The target was the methylmalonyl-CoA decarboxylase gamma chain from Bacillota.

Target sequence: MKNYHITVNGKTYDVTVEEVSASDFQAQPAAEPATSGATAAPASAGTPVNAPMPGTIIAVNVTAGEAVKSGQVLCILEAMKMENEIVAPEDGTVSEVLVTKGAQVEAGAVLVTL

Starting minibinder sequence: SFSPKEKEELMLEANKFYQELQRALRKGDKRRFLRTIREMYRFVDKHFSEFQRMLLYMELEEAAKKISVAAVQPLMILMFKFIAQ

Structure prediction before any mutation:
Amino acid sequence: MKNYHITVNGKTYDVTVEEVSASDFQAQPAAEPATSGATAAPASAGTPVNAPMPGTIIAVNVTAGEAVKSGQVLCILEAMKMENEIVAPEDGTVSEVLVTKGAQVEAGAVLVTL
Amino acid sequence: SFSPKEKEELMLEANKFYQELQRALRKGDKRRFLRTIREMYRFVDKHFSEFQRMLLYMELEEAAKKISVAAVQPLMILMFKFIAQ
Repeated sequence: MKNYHITVNGKTYDVTVEEVSASDFQAQPAAEPATSGATAAPASAGTPVNAPMPGTIIAVNVTAGEAVKSGQVLCILEAMKMENEIVAPEDGTVSEVLVTKGAQVEAGAVLVTL
Repeated sequence: SFSPKEKEELMLEANKFYQELQRALRKGDKRRFLRTIREMYRFVDKHFSEFQRMLLYMELEEAAKKISVAAVQPLMILMFKFIAQ
């Protein structure tokens, strides 16, 4: 039995996977859950805008300090020879731009903060 | 998990889904958005392991509920990470 934490863009999944192999299978990893859930303070950092897929940044359309609206194109990501517009999920002001034209990114990479 | 050829094909199809979802959101076309989500359920059923499907279904359900740019990003990030494994 294996437990996995998968974190994508600040979202964590807790999954338990049980797998039986044809060779030998270990019956008891002693996984001791000891964690209490501490209440986290609300994050005060800006909202990250993440790459939805791996690819290459071919345009950056905003600069730090610029006001943007929900749906406004922040940058263009090329993947699989297709251009993908990366848009603001909400109104805000650009805090940082973390990529430049030509940057190669993986899925989940932070491109811009608002 | 996936061969290099399968990864390329799956990434292309996943990218097409992303573009359809974004187009539907741009037009405010909730019916088209939800139709695309249903097509994505079938895509997930066909190509991903039971473990991967469990997580992808959670994201698909959230995207169908919220119909928003914010909900599409974690769905696509997860899908592309599973394809790339």

All structures and outcomes described here were predicted by computation, and none was measured in an experiment.

The first design combined F to L at position 51 with K to L at position 81, and was computed to be strongly unfavorable. In the starting binder, F51 in helix 3 had rested against target I6, and K81 in helix 4 against target A107. The variant could not be placed reliably on the target, so the loss could not be traced to either contact. The starting sequence remained the working design.

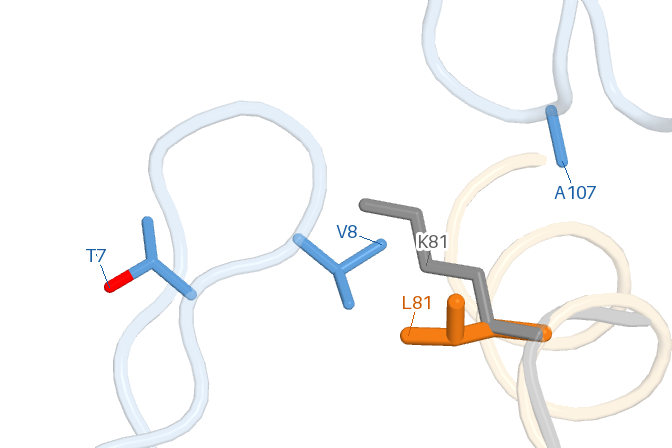
K to L at position 81, overlaid on the earlier pose, with the old side chain gray, the new one orange and target T7, V8 and A107 blue. Dashes in these pictures mark polar contacts in a single prediction; a bond that most other predictions lack is treated as absent in the text.

Changing L to M at position 12 was computed to be neutral. Both side chains reached from helix 1 to target M80 and M82, suggesting that this methionine patch accepted either of two similarly sized nonpolar residues. Leucine was retained.

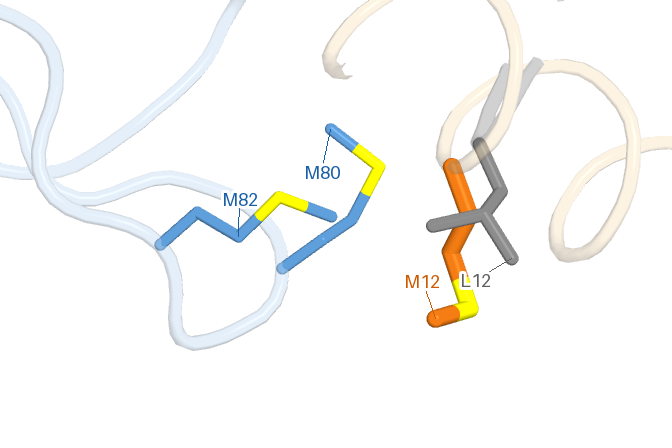
L to M at position 12, beside target M80 and M82.

Two edits in helix 1, N to S at position 15 and Y to T at position 18, were together computed to be highly unfavorable. Binder N15 had touched target M53 and M82 and hydrogen bonded to N84 and the A79 backbone. Binder Y18 had covered target P52, M53 and N84 while bonding to the E85 backbone. The shorter side chains plausibly could not span this surface, although no dependable complex was obtained to confirm it.

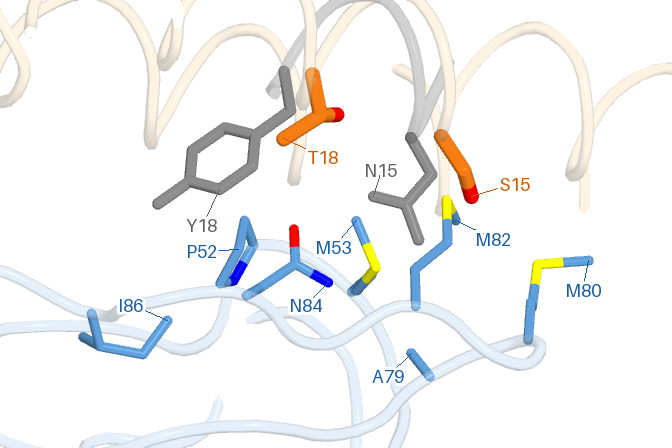
N to S at position 15 and Y to T at position 18, near target P52, M53, A79, M82 and N84.

The next design paired Y to Q at position 18 with Q to E at position 73, and was computed to be markedly unfavorable, leaving the binder's placement uncertain. Binder Q73, in helix 4, had only grazed target V49, N50 and V87, whereas the tyrosine had been closely packed. Removal of the aromatic ring was therefore a likely cause, but the added negative charge could not be excluded.

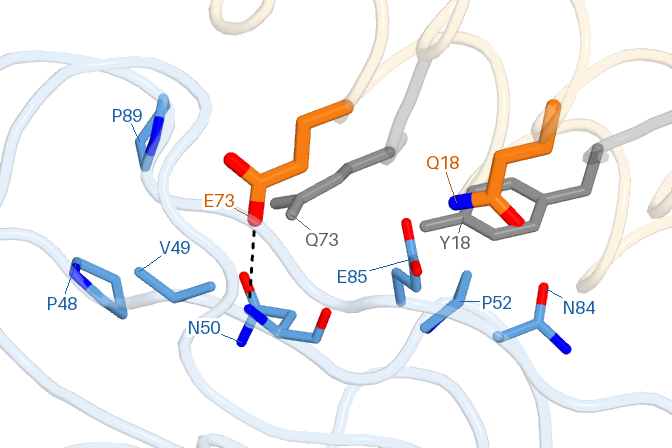
Y to Q at position 18 and Q to E at position 73, near target V49, N50, P52, N84 and E85.

E to F at position 8, together with E to K at position 59, was computed to be very unfavorable. Binder E8 had lain against target M80, while E59 in helix 3 had formed a salt bridge with target K11 and a hydrogen bond with Y13. Setting one lysine opposite another may have replaced attraction with repulsion. However, the predicted arrangement was unreliable, and neither edit was examined alone.

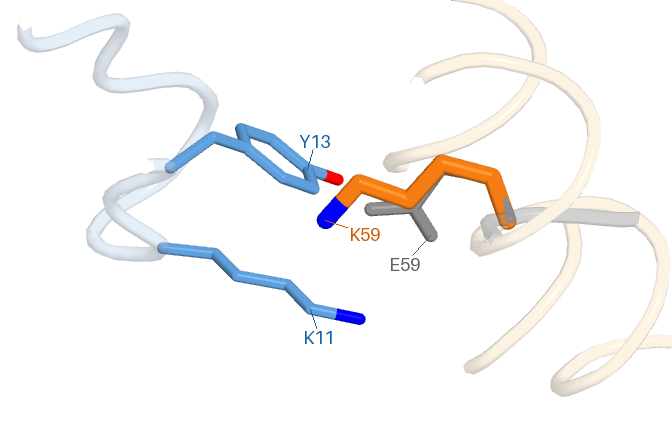
E to K at position 59, overlaid on the earlier pose beside target K11 and Y13.

A design carrying M to R at position 11 and A to R at position 70 was computed to be favorable. Binder R11 preserved the contact with target M80. In helix 4, where alanine had scarcely reached target P89, arginine lay against that proline and formed a salt bridge with target E90. This added reach may have outweighed the loss of helix 3 contacts with target V15 and Y13 and of the salt bridge to K11, though the two edits were not separated. Both entered the working design.

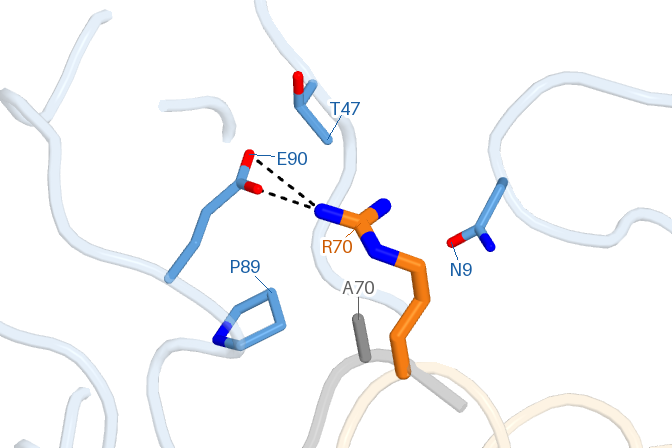
A to R at position 70, with target P89 and E90 among the residues drawn.

Combining L to A at position 78 with Q to I at position 85 was computed to be unfavorable. Binder L78 in helix 4 had touched target I6 in the working design, but alanine made no lasting contact, and the binder shifted. The terminal position 85 had no stable partner in either form, which pointed tentatively to the lost leucine packing.

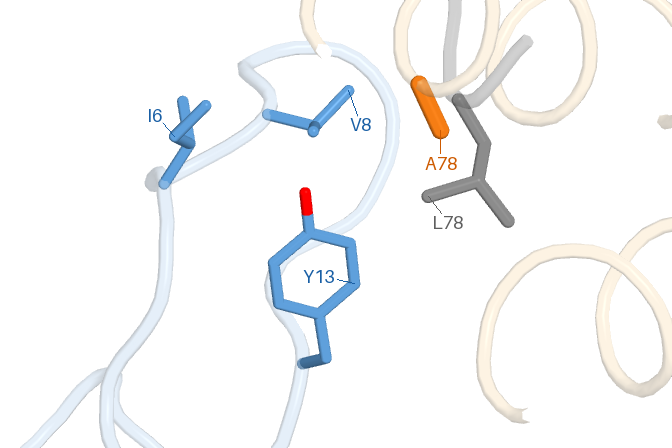
L to A at position 78, near target I6, V8 and Y13.

The edit Q to R at position 19 made little computed difference and was not kept. Arginine in helix 1 maintained the contact with target M82 and the hydrogen bond to the E83 backbone, but not the bond to N84. As the binder moved, its E59 regained target K11 and Y13, while its I77 lost a backbone hydrogen bond to target P52. These changes may have offset one another.

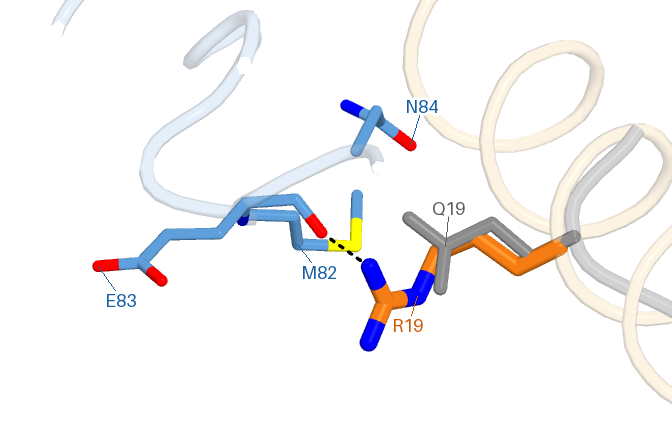
Q to R at position 19, beside target M82, E83 and N84.

In helix 4, F to W at position 80 with F to L at position 82 was computed to be strongly unfavorable. Tryptophan still met target M53 and P54, and position 82 had no persistent target contact before or after. The binder nevertheless moved, and its I77 lost both target A107 and the backbone bond to P52. Either the larger ring or altered packing within the binder could have displaced the helix.

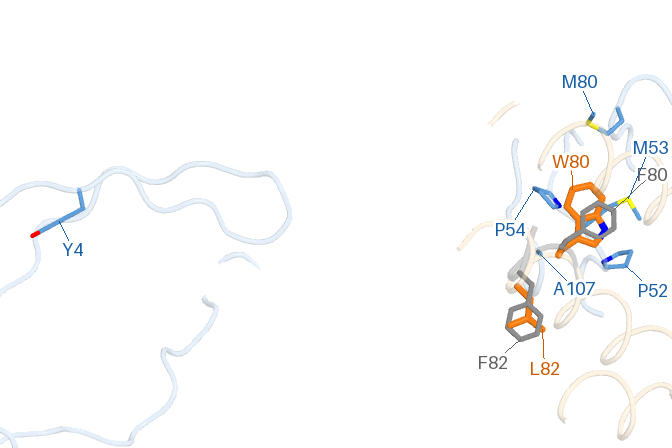
F to W at position 80 and F to L at position 82, shown with target P52, M53, P54 and A107.

On its own, Q to T at position 73 was computed to be favorable. Glutamine had hydrogen bonded to the backbone of target N50, whereas threonine packed against that residue. The binder resettled, bringing its N15 and F80 onto target M80 in place of its E8, and giving up the bond from its Y18 to target E85. A compact side chain may have let helix 4 seat better, and T73 joined the working design.

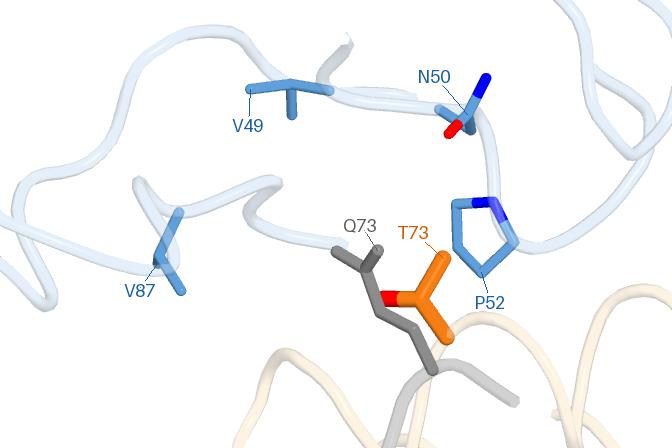
Q to T at position 73, among target V49, N50, P52 and V87.

A change from I to Q at position 77 was computed to be highly unfavorable. This helix 4 isoleucine had nestled among target N9, P52, A107 and G108. Glutamine kept the backbone bond to P52 and added a hydrogen bond involving N9, yet neither it nor binder K81 now touched target A107. The site appeared to need branched, nonpolar bulk, for which an extra hydrogen bond was a poor substitute.

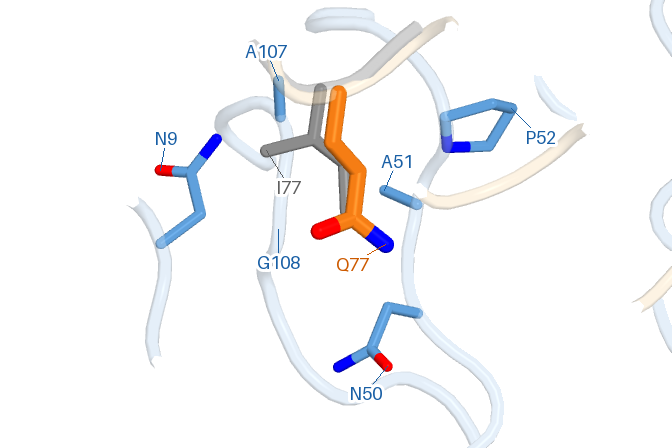
I to Q at position 77, among target N9, P52, A107 and G108.

The neighboring edit, M to Y at position 76, was computed to be unfavorable. Both residues lay against target P52, but binder K81 lost its contact with target A107. The rigid ring perhaps fitted less easily than flexible methionine, although the contacts offered only a partial explanation.

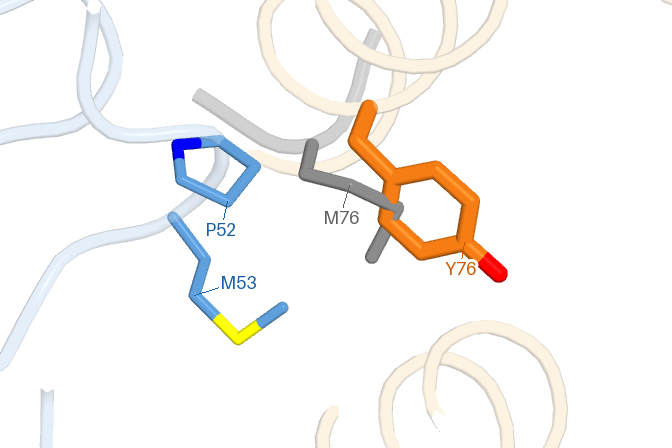
M to Y at position 76, beside target P52 and M53.

Q to M at position 22 and P to E at position 74 were jointly computed to be favorable. Binder position 22 only brushed target V87 in either form. Glutamate made fuller contact with target K11 than proline had, without a salt bridge, and binder R70 regained its packing against target P89. Removing proline may also have steadied helix 4, but neither edit was isolated. The working design took on both.

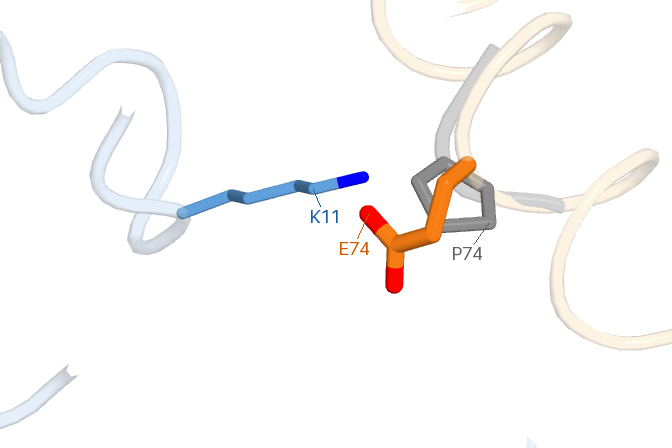
P to E at position 74, next to target K11.

The combination of Q to K at position 19 and E to R at position 74 was computed to be roughly neutral and was set aside. Lysine held the bond to the target E83 backbone but lost the one to N84, while arginine left target K11 and only skimmed V8. Unless the edits compensated for each other, a negative charge at binder position 74 was not essential.

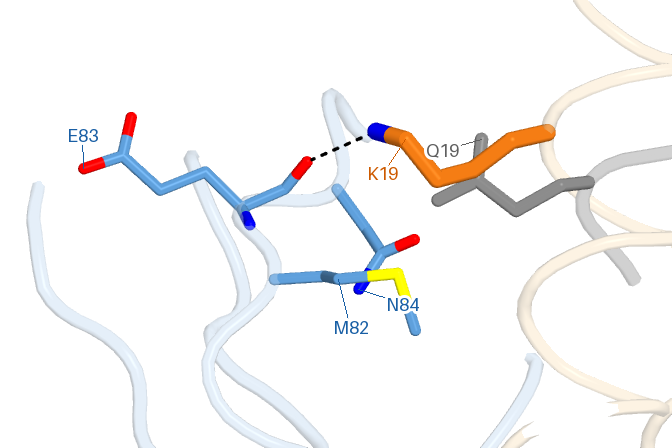
Q to K at position 19, beside target M82, E83 and N84.

With N to I at position 15, the computed outcome was essentially unchanged. Isoleucine gave up the hydrogen bond to the target A79 backbone but packed across M53, A79, M80 and M82. Elsewhere, binder R11 left target M80, and binder I77 lost its backbone bond to target P52. Broader nonpolar contact seemed to balance these losses, and asparagine stayed.

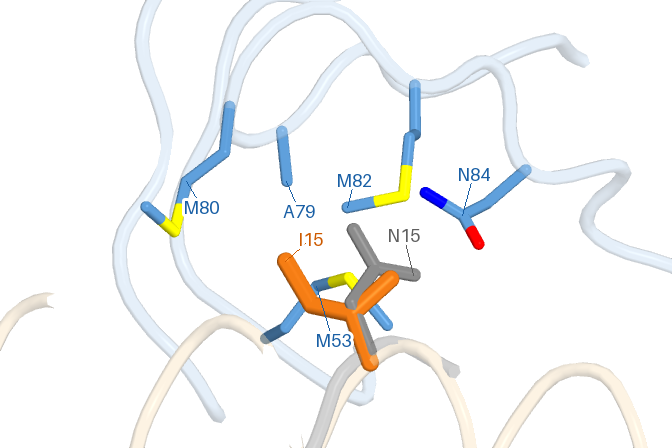
N to I at position 15, among target M53, A79, M80, M82 and N84.

A design with Q to H at position 19 and T to W at position 73 was computed to be markedly unfavorable. Histidine touched target M82 and bonded to N84, but no longer to the E83 backbone. Where threonine had met target N50 and P52, tryptophan spread over V49, P52, I86 and P89, and binder I77 lost its backbone bond. Since position 19 had tolerated other edits, crowding by tryptophan was the more plausible, though unproven, cause.

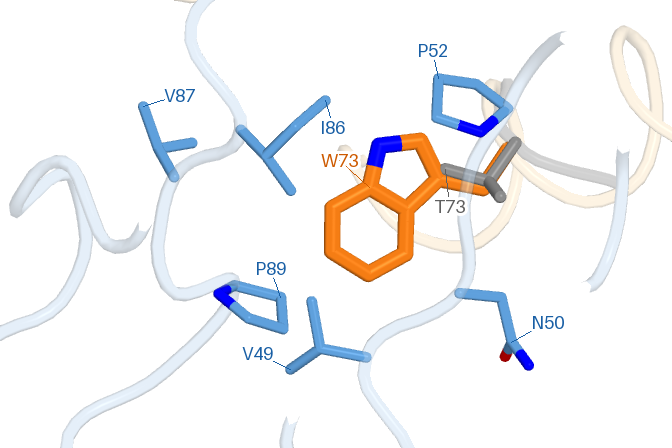
T to W at position 73, among target V49, N50, P52, I86 and P89.

M to G at position 58 was computed to be neither favorable nor unfavorable. Removing this helix 3 side chain ended its contact with target Y13 and shifted the binder, implying that the contact was dispensable. The working design kept methionine.

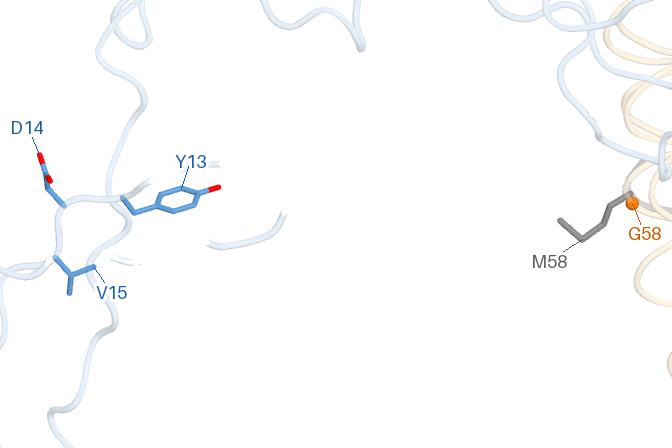
M to G at position 58, near target Y13, D14 and V15.

Pairing S to P at position 1 with Y to W at position 18 was computed to be very unfavorable. The binder's first residue had no regular contact with the target in either design. Tryptophan retained target P52 and M53 but lost N84, suggesting that the shape of tyrosine mattered beyond its aromatic character, although an effect of the proline remained possible.

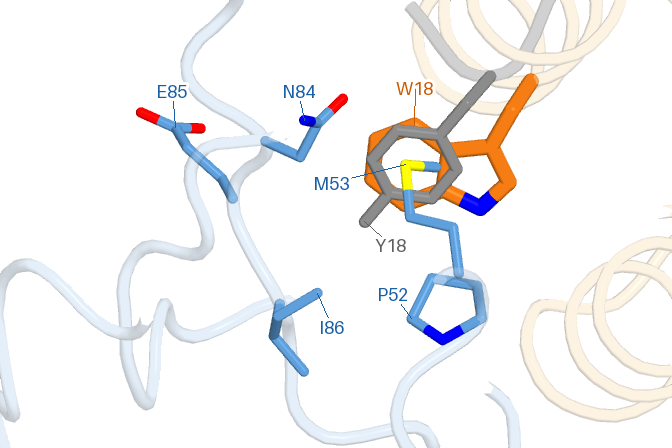
Y to W at position 18, near target P52, M53, N84 and E85.

The best design overall carried M to R at position 11, Q to M at position 22, A to R at position 70, Q to T at position 73 and P to E at position 74. It was computed to be far more favorable than the start, and its interface was predicted with confidence.

Its sequence was: SFSPKEKEELRLEANKFYQELMRALRKGDKRRFLRTIREMYRFVDKHFSEFQRMLLYMELEEAAKKISVRAVTELMILMFKFIAQ

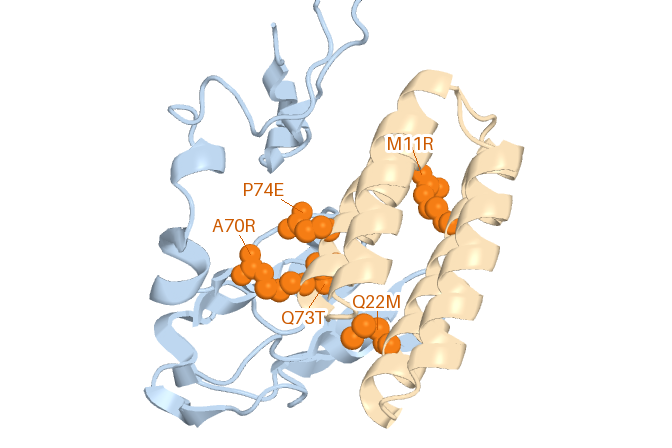
The whole final complex, with the target pale blue, the binder pale orange and side chains that differ from the start as orange spheres.

Taken together, the predictions favored a binder that fitted closely around the target's P52, M53 and P54 loop. The clearest requirements lay in helix 4: nonpolar isoleucine at position 77, compact threonine at 73, and methionine in preference to tyrosine at 76. Binder Y18 and F80 also appeared important, as did L78 and the pairing of E59 with target K11, although this evidence came from combined edits. The same caution applied to a long arginine at position 70, near target P89, and to replacing proline at 74.

Binder positions 12, 15, 19 and 58 tolerated some variation, with both polar and nonpolar residues accepted at 15 beside the target's methionines. The predictions argued against polar glutamine at 77 and against designs that removed Y18 or placed tryptophan at 73 or 80. Around the target's P52 loop, they favored side chains of matching size and character over those that merely added contacts.